# Side-chain swaps in a minibinder for 5-formyltetrahydrofolate cyclo-ligase

The target was 5-formyltetrahydrofolate cyclo-ligase from Clostridium.

Target sequence: MNIKEEKRQLRNETMKRIAELSKDYTLEADKKIYEKVINLKEYKEAKVIFCFVSTEDEINTRNIIENALGSGKRVGVPKCIGKGIMEVHEIKGYKSLKDGKYGILEPKDECPLIKSEEIDFAIIPCVSCNMEGYRLGYGGGFYDRYLEHATFTTAVICREKITCDYIPYDEHDVKIHKVITDR

Starting binder: MTKEELIEKLAERFGVESEEERANLEEAVDLLLDMADYDPDEILKTAKSREGFREALKIASFGFGYPVKF

Structure prediction before any mutation:
Amino acid sequence: MNIKEEKRQLRNETMKRIAELSKDYTLEADKKIYEKVINLKEYKEAKVIFCFVSTEDEINTRNIIENALGSGKRVGVPKCIGKGIMEVHEIKGYKSLKDGKYGILEPKDECPLIKSEEIDFAIIPCVSCNMEGYRLGYGGGFYDRYLEHATFTTAVICREKITCDYIPYDEHDVKIHKVITDR
Amino acid sequence: MTKEELIEKLAERFGVESEEERANLEEAVDLLLDMADYDPDEILKTAKSREGFREALKIASFGFGYPVKF
Repeated sequence: MNIKEEKRQLRNETMKRIAELSKDYTLEADKKIYEKVINLKEYKEAKVIFCFVSTEDEINTRNIIENALGSGKRVGVPKCIGKGIMEVHEIKGYKSLKDGKYGILEPKDECPLIKSEEIDFAIIPCVSCNMEGYRLGYGGGFYDRYLEHATFTTAVICREKITCDYIPYDEHDVKIHKVITDR
Repeated sequence: MTKEELIEKLAERFGVESEEERANLEEAVDLLLDMADYDPDEILKTAKSREGFREALKIASFGFGYPVKF
């Protein structure tokens, strides 16, 4: 089995584990992850945050985004602009978002670009990760490509019950600086 | 296989008959091809059921907020 197929198999297995999580657990885990994130020194000191916009099935990032905006930080969210290529654009709140291609929430056209060099701290999604900072991504290469030359600190968030001791990776996969779980 | 051949095979597998549901299926296939490292044969192999197809869509758009329409 090649690494691409190994990753795909692990993604499928992990999605089954995610689907088995109780709502009580996911709500409590997300609350703990939120508290840990907003109390990080790197988060508190950051003036510009890069954070993904979560779906209902993902770890809740709405609370993190609202906390960042409410504390006077600039917040950037991803916008897909090509195959495996994304930009980060500044939002002022959830009203800055629109339904984009495929109905994916993305920043409106008027939202200004945030350059990678402006970002102080980023909150990175994963399907799974280990405690060393290797993450199982989504297969499109978006975050690995964006983070390749990034100079800012990165944190991956993951529910502890979804972490995995073994994450297949190769030379193109980026190691994340901090792993934040509900552990 | 071609994208068109894939869509026909999935439509048959999932019992897709309405024009609206077919349009949603086509958009979903485009998402997998654009947002993830799939080719048509890999999609057909992965999407053995509607549920499996929806899970693949969720994975492909994770962190981007895909609303599952199919």

Every structure and binding outcome below was computed, and none was measured.

1. The first candidate carried Glu27Pro/Tyr38Glu, and its predicted binding was about level with the starting design. The binder's Tyr38, in a loop, had rested against the target's Arg8, and glutamate formed a salt bridge there instead. In the binder's second helix, Pro27 only grazed the target's Tyr102, which Glu27 had leaned on. Gains and losses may have cancelled, and the starting design remained the template.

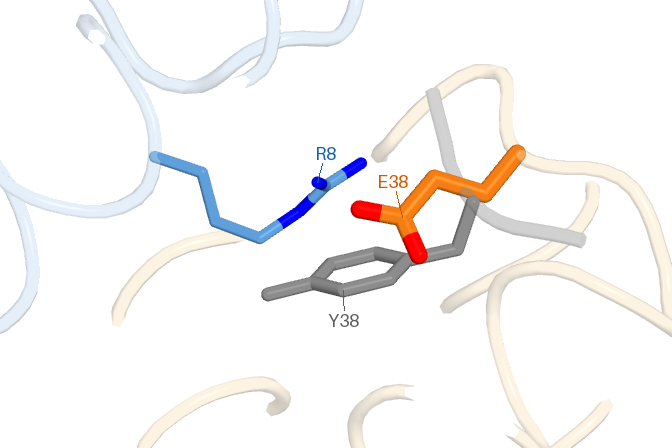
Tyr38Glu beside the target's Arg8, with the old side chain in gray, the new one in orange and target residues in blue. Only one of the repeated predictions is pictured each time, with dashes for its possible hydrogen bonds; the discussion ignores those that don't recur across predictions.

2. With Phe64Trp/Tyr66Arg, predicted affinity rose sharply. In the binder's last loop, Phe64 had sat among the target's Pro78, Cys80, Met86, Ile104 and Phe142. The larger tryptophan kept these neighbours, reached the target's Lys79 and Tyr138, and formed backbone hydrogen bonds with its Val53 and Leu105. Arg66 gave up tyrosine's contacts with the target's Tyr102 and Ile104 for a salt bridge to Asp99 and contact with Leu105. A fuller pocket and a new charge pair could both have helped, and this became the template.

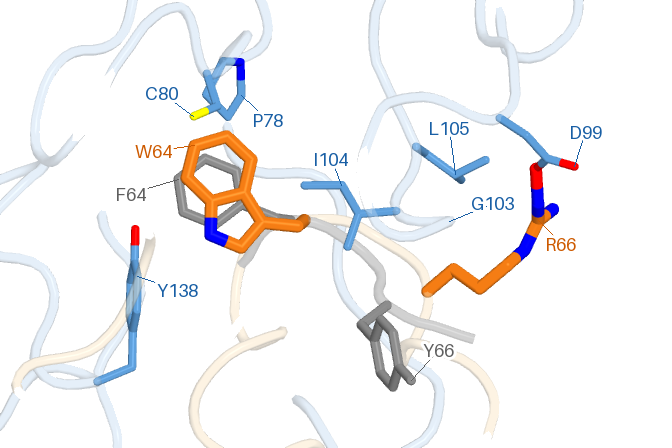
Phe64Trp/Tyr66Arg with the target's Pro78, Cys80, Asp99, Ile104, Leu105 and Tyr138.

3. The Phe62Gln variant's modelled grip on the target was looser than the template's. In the same binder loop, Phe62 had lain against the target's Met15, Asp57, Glu58, Val127 and Tyr138. Glutamine lost Asp57 and Val127, and the binder's Trp64 lost its backbone bond to the target's Val53. A polar amide was probably a poor cover for the greasy parts of this patch, and the swap was dropped.

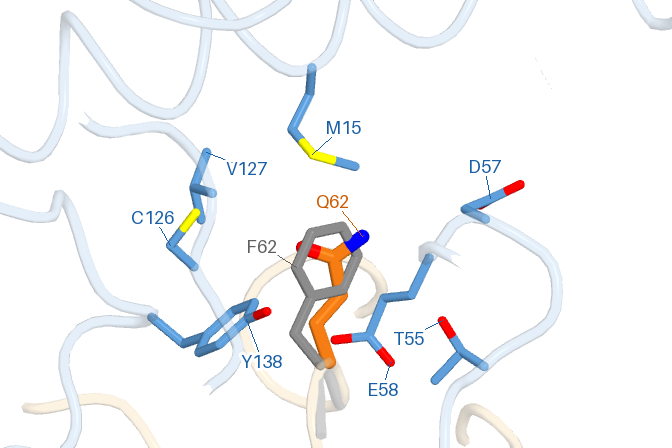
Phe62Gln among the target's Met15, Asp57, Glu58, Val127 and Tyr138.

4. After Gly63Glu, the binder showed a large loss in predicted affinity. Its Gly63 had made a backbone hydrogen bond to the target's Glu58, but the variant could not be placed reliably, so its contacts were unknown. Glycine takes little room and allows unusual backbone angles, and either property may have mattered here. The template stayed.

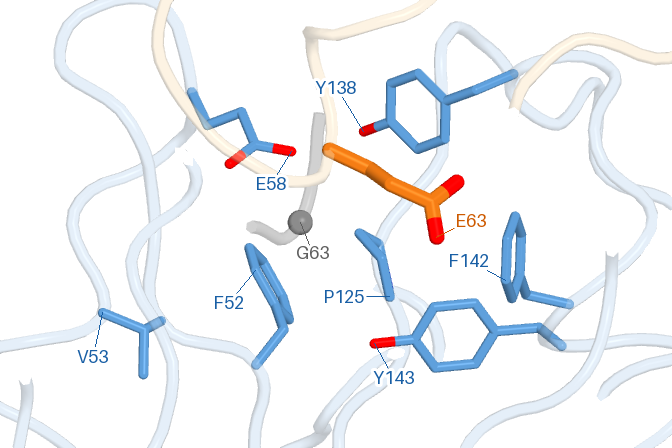
Gly63Glu near the target's Phe52, Val53, Glu58 and Tyr138.

5. Next came Met35Leu/Trp64Ile, and predicted binding deteriorated badly. The pose shifted, and the binder's Ile64 lay against the target's Tyr102, Gly103 and Ile104, without most of tryptophan's pocket contacts or its backbone bonds. In the second helix, Leu35 kept the target's Tyr102 and Phe142 but lost Cys80 and Ile104. Both replacements were still hydrophobic, which suggested that reach and shape also counted. Neither was kept.

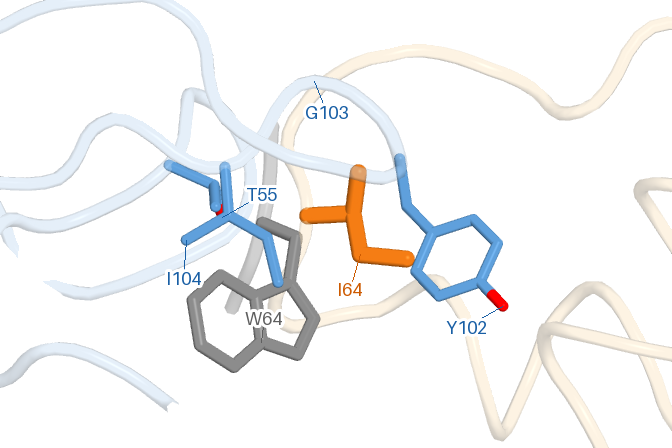
Trp64Ile with the target's Tyr102, Gly103 and Ile104, the old binder laid onto the new pose.

6. With Met35Tyr/Tyr38Trp/Phe62Arg, computed affinity fell steeply. No trustworthy pose emerged, so the cause could not be traced. The swaps put a rigid ring where flexible methionine had fitted against the target's Cys80 and Phe142, a bigger ring by its Arg8, and a charge where phenylalanine had covered its Met15 and Val127. All were discarded.

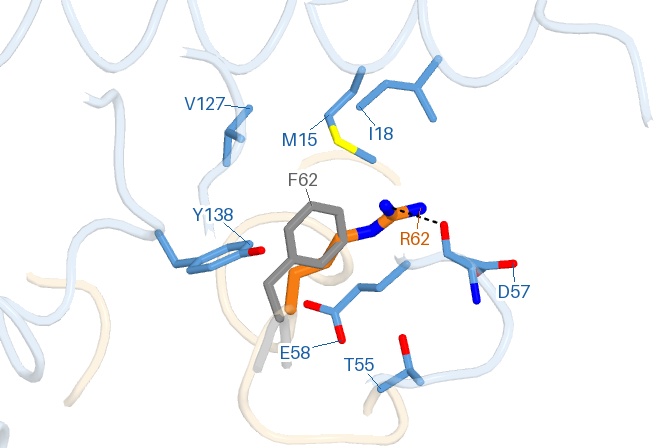
Phe62Arg near the target's Met15, Asp57, Glu58, Val127 and Tyr138.

7. The Asp34Glu/Arg66Glu variant's predicted hold was far weaker than the template's. The binder's Asp34, in the second helix, had hydrogen-bonded to the target's Tyr102, which the longer glutamate only brushed. Reversing the charge at binder position 66 removed the salt bridge to the target's Asp99 and left just a glancing contact with Leu105. Either lost polar link could have been costly, and the template was unchanged.

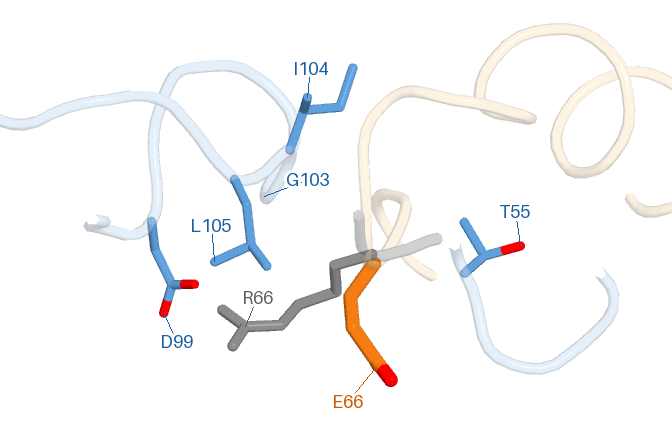
Arg66Glu with the target's Asp99, Gly103, Ile104 and Leu105.

8. After Asp34Met/Ala60Met/Ser61Thr, expected affinity was far below the template's. The binder's Met34 touched the target's Cys80, Gly82, Lys83 and Tyr102 but no longer hydrogen-bonded to that tyrosine. In the fourth helix, Met60 and Thr61 firmed up faint contacts with the target's Tyr138 and Ile104, respectively. The added packing evidently did not pay for what was disturbed, including the binder's Phe62 contact with the target's Met15. The candidate was set aside.

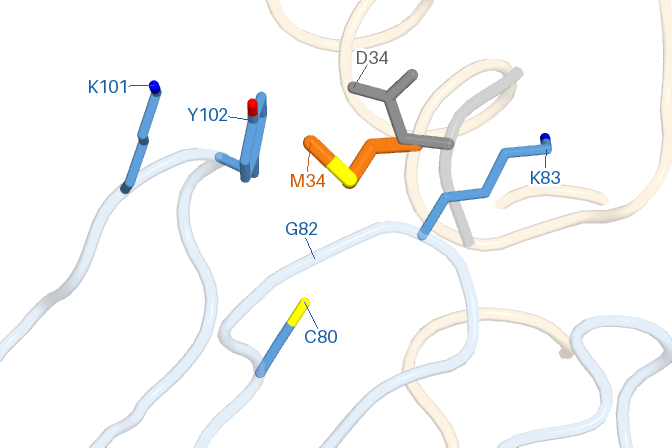
Asp34Met beside the target's Cys80, Gly82, Lys83 and Tyr102.

9. The next candidate was Asp30Glu/Gly63Gln, and modelled binding worsened greatly. The binder's Asp30 had rested on the target's Tyr102 and its Gly63 had bonded to the target's Glu58, but the new pose was too uncertain to read. Glutamine is neutral, so the result hinted that size mattered at position 63 even without a charge, though Asp30Glu could have contributed. The template stayed.

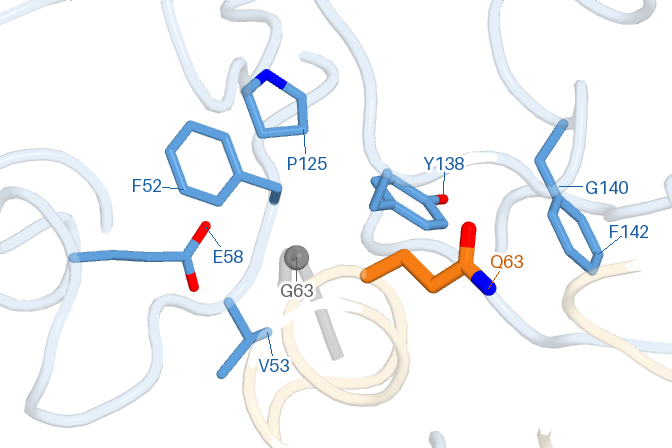
Gly63Gln near the target's Phe52, Val53, Glu58 and Tyr138, the variant laid onto the earlier design's pose.

10. With Ile7Val/Met35Ile/Trp64Tyr, predicted affinity dropped a long way. Again there was no dependable pose. The binder's Ile7, in the first helix, had made no steady contact with the target, whereas its Met35 and Trp64 had both touched the target's Cys80, Ile104 and Phe142. Branched isoleucine and a smaller, hydroxyl-tipped ring may have fitted that shared surface poorly. None of the swaps went forward.

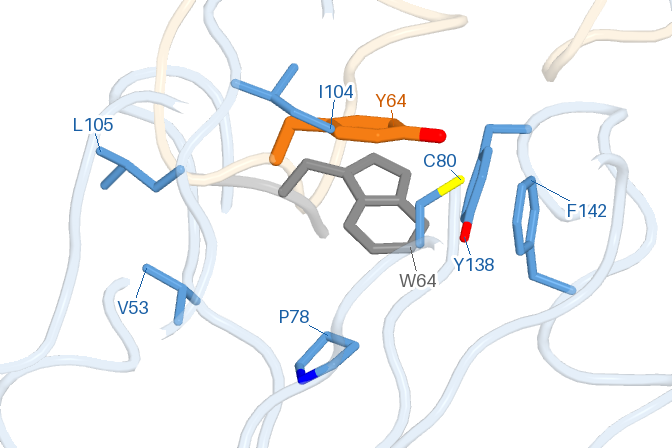
Trp64Tyr with the target's Pro78, Cys80, Ile104 and Phe142, the variant laid onto the earlier design's pose.

11. The Glu42Asp/Phe62Met variant's computed grip was about as tight as before. In the binder's third helix, the shorter Asp42 preserved the salt bridges to the target's Lys4 and Arg8. The binder's Met62 touched the target's Met15, Glu58 and Tyr138, just as glutamine had in candidate 3. The partner lists therefore did not explain the different outcomes, though methionine's nonpolar character might. With no clear gain, the template was retained.

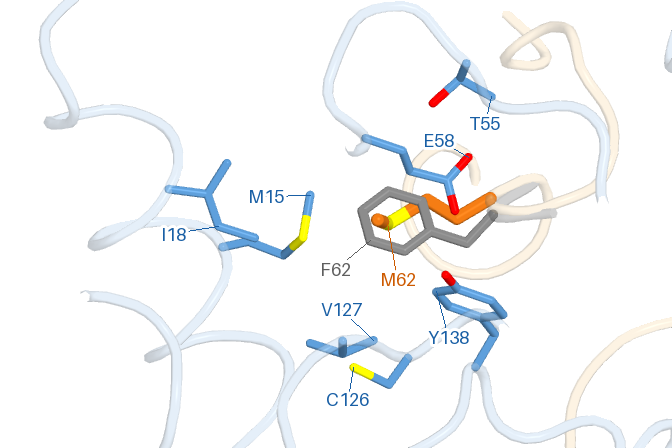
Phe62Met among the target's Met15, Glu58, Val127 and Tyr138.

12. After Lys58Glu/Ile59Glu/Trp64Tyr, the binder showed a heavy loss in predicted affinity. In its fourth helix, Lys58 and Ile59 had both lain against the target's Met15, with Ile59 also reaching Arg11 and Tyr138. Acids would be expected to replace that packing poorly, but the variant had no credible pose, and the simultaneous loss of tryptophan made blame impossible to assign. It was not kept.

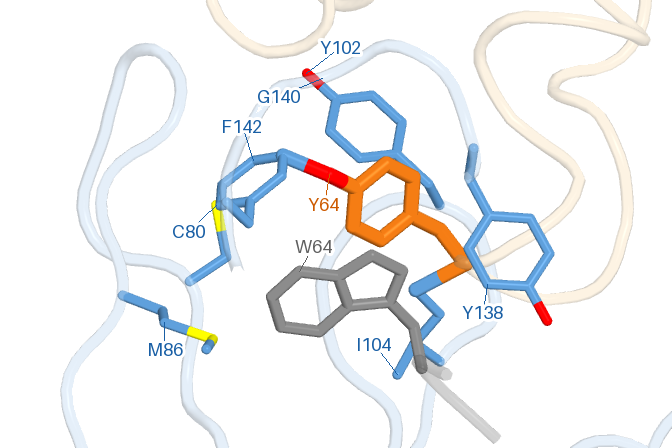
Trp64Tyr near the target's Cys80, Met86, Ile104, Tyr138 and Phe142.

13. Leu31Phe was tried alone, and predicted binding improved. In the binder's second helix, Leu31 had touched only the target's Tyr102, while phenylalanine spanned Tyr102 and Ile104. The binder's Ala36 also gained a backbone hydrogen bond to the target's Arg8. The broader ring probably covered this hydrophobic surface well enough to outweigh small losses nearby, such as the binder's Met35 parting from the target's Ile104. This became the template.

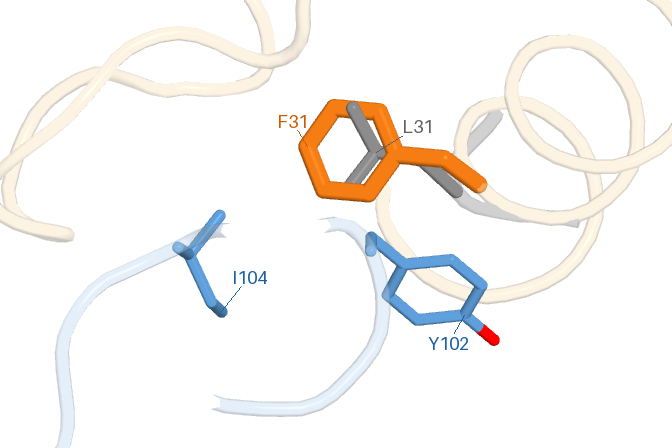
Leu31Phe beside the target's Tyr102 and Ile104.

14. With Glu27Thr/Gly52Asp/Glu55Arg, modelled affinity rose. In the binder's fourth helix, Glu55 had only skimmed the target's Met15, whereas arginine lay along Asn12, Met15 and Lys16, despite sharing the lysine's positive charge. The binder's Thr27 kept the contact with the target's Tyr102, and position 52 made no steady contact before or after. Arginine's long side chain offered the most visible explanation, but it was never tested alone. All three swaps entered the template.

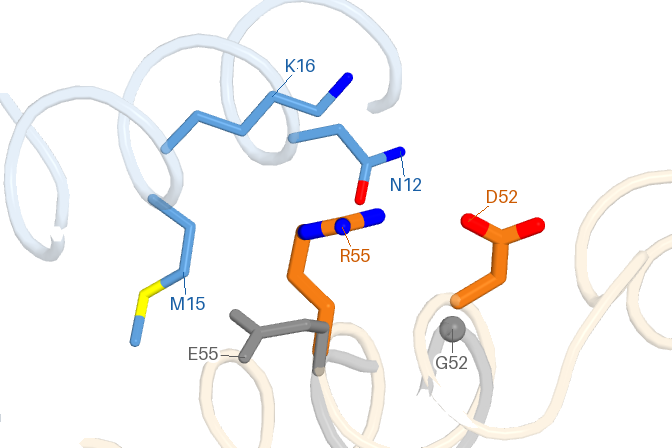
Glu55Arg and Gly52Asp with the target's Asn12, Met15 and Lys16.

15. The Ile59Val/Arg66Asn variant's predicted grip was looser than the template's. The binder's smaller Val59 kept the target's Arg11 and Met15 and gained Val127, but lost Asn12 and Tyr138. Its Asn66 still hydrogen-bonded to the backbone of the target's Gly103, yet had no charge to pair with Asp99. As in candidate 7, losing that salt bridge coincided with a setback, again alongside another swap. The template stayed.

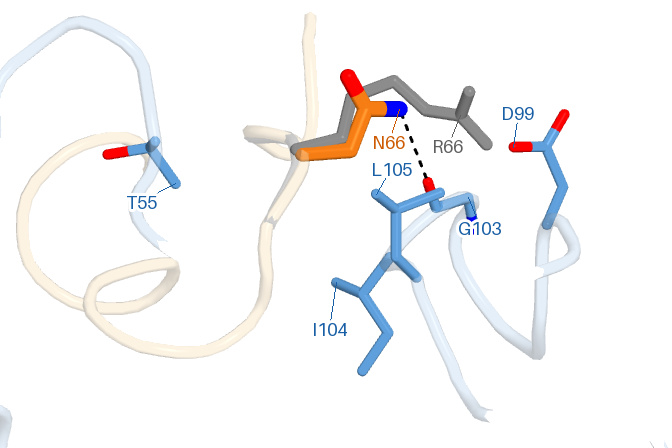
Arg66Asn with the target's Asp99, Gly103, Ile104 and Leu105.

16. After Asp37Tyr/Tyr38Trp, the binder showed a loss in computed affinity. Its Asp37 had formed a salt bridge with the target's Lys4, and both loop residues had hydrogen-bonded to the target's Arg8. The new rings went elsewhere, Tyr37 to the target's Lys83, Gly84 and Arg145, and Trp38 to its Tyr138 and Gly139. These contacts apparently did not replace the polar links to the basic patch, and the swaps were dropped.

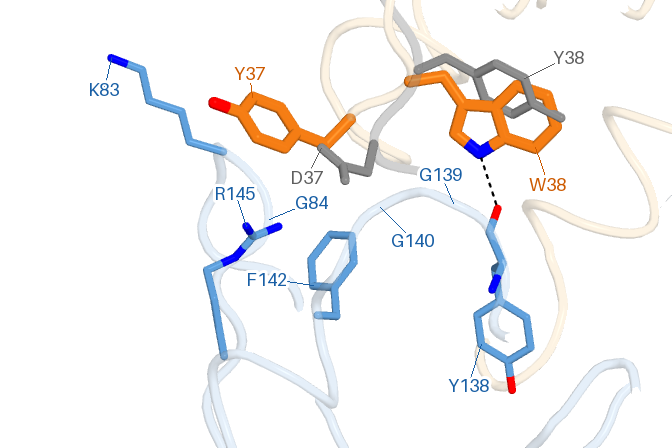
Asp37Tyr/Tyr38Trp with the target's Lys83, Gly84, Tyr138, Gly139 and Arg145, the old binder laid onto the new pose.

17. Then came Gly63Gln/Gly65Ala, and predicted binding deteriorated sharply. The binder's Gln63 reached the target's Phe52, Pro78, Tyr138 and Tyr143, its Ala65 touched the target's Val53 and Leu105, and both kept their backbone bonds. These local gains did not explain the result. Farther away, the binder's Asp34 lost the target's Tyr102 and its Met35 lost Phe142, so making room for side chains may have unseated the second helix. The template kept both glycines.

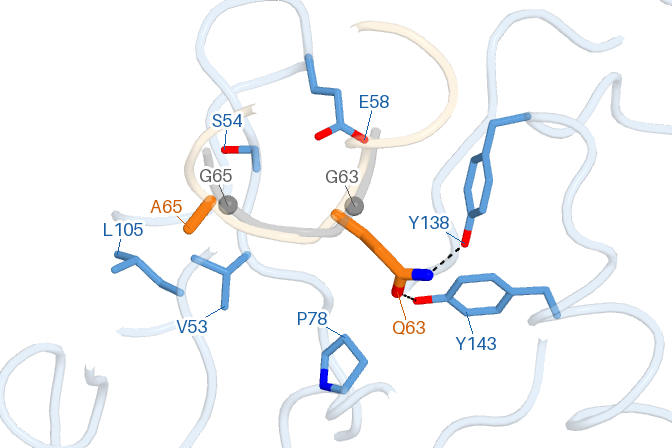
Gly63Gln/Gly65Ala among the target's Val53, Glu58, Pro78, Leu105, Tyr138 and Tyr143.

18. With Trp64Phe, which restored the original residue, predicted affinity fell. The binder's Phe64 kept the backbone bonds to the target's Val53 and Leu105 and still touched Ile104, Tyr138 and Phe142, but no longer reached Pro78, Lys79, Cys80 or Met86. This lone swap showed that tryptophan itself contributed in the model, most likely by filling more of the pocket. It stayed in the template.

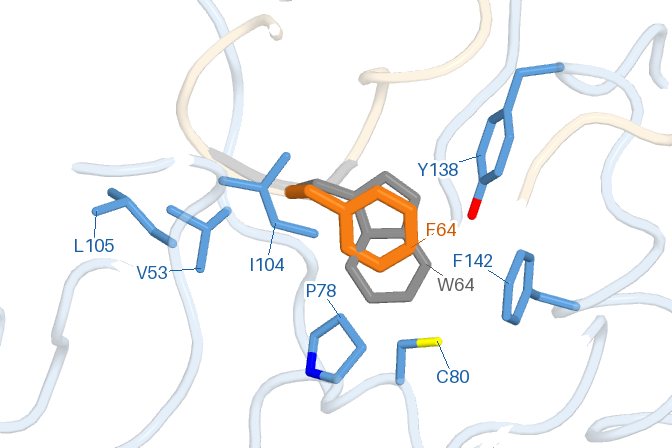
Trp64Phe with the target's Pro78, Cys80, Ile104, Tyr138 and Phe142.

The best design overall was candidate 14, which carried Glu27Thr/Leu31Phe/Gly52Asp/Glu55Arg/Phe64Trp/Tyr66Arg. Its interface was modelled with confidence, and its predicted binding was far stronger than the starting design's.

Final binder: MTKEELIEKLAERFGVESEEERANLETAVDFLLDMADYDPDEILKTAKSREDFRRALKIASFGWGRPVKF

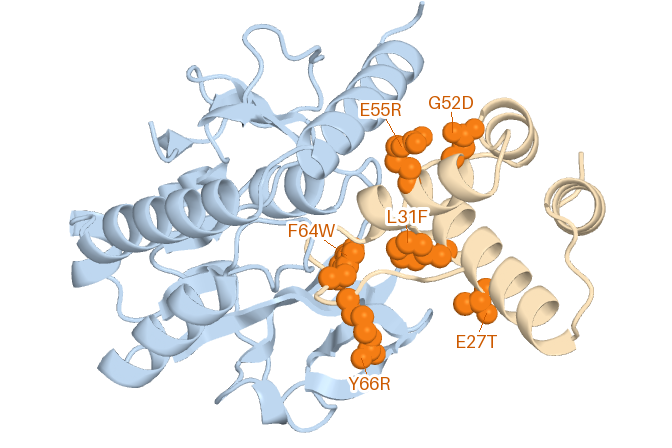
The whole final complex, with the target in pale blue, the binder in pale orange and side chains that differ from the start as orange spheres.

The predictions favored a binder anchored by its last loop. Position 64 did best with tryptophan, reaching into the target's pocket around Pro78, Cys80, Met86, Ile104 and Phe142. Binder position 62 suited a sizeable nonpolar residue, phenylalanine or possibly methionine, against the target's Met15 and Tyr138. Glycines at 63 and 65 held the binder's backbone to the target's Glu58 and Val53, and every candidate with a side chain at 63 fared far worse. Arginine at 66 supplied a partner for the target's Asp99.

Around that anchor, the models favored phenylalanine at binder position 31 over the target's Tyr102 and Ile104. On less direct evidence, they also favored a short hydrogen-bonding aspartate at 34, flexible methionine at 35, acids at 37 and 42 facing the target's Lys4 and Arg8, and Arg55 and Ile59 along the helix bearing the target's Met15. The changes to avoid were shrinking the tryptophan, crowding the glycines, making position 62 polar, and trading established salt bridges or hydrogen bonds for extra bulk.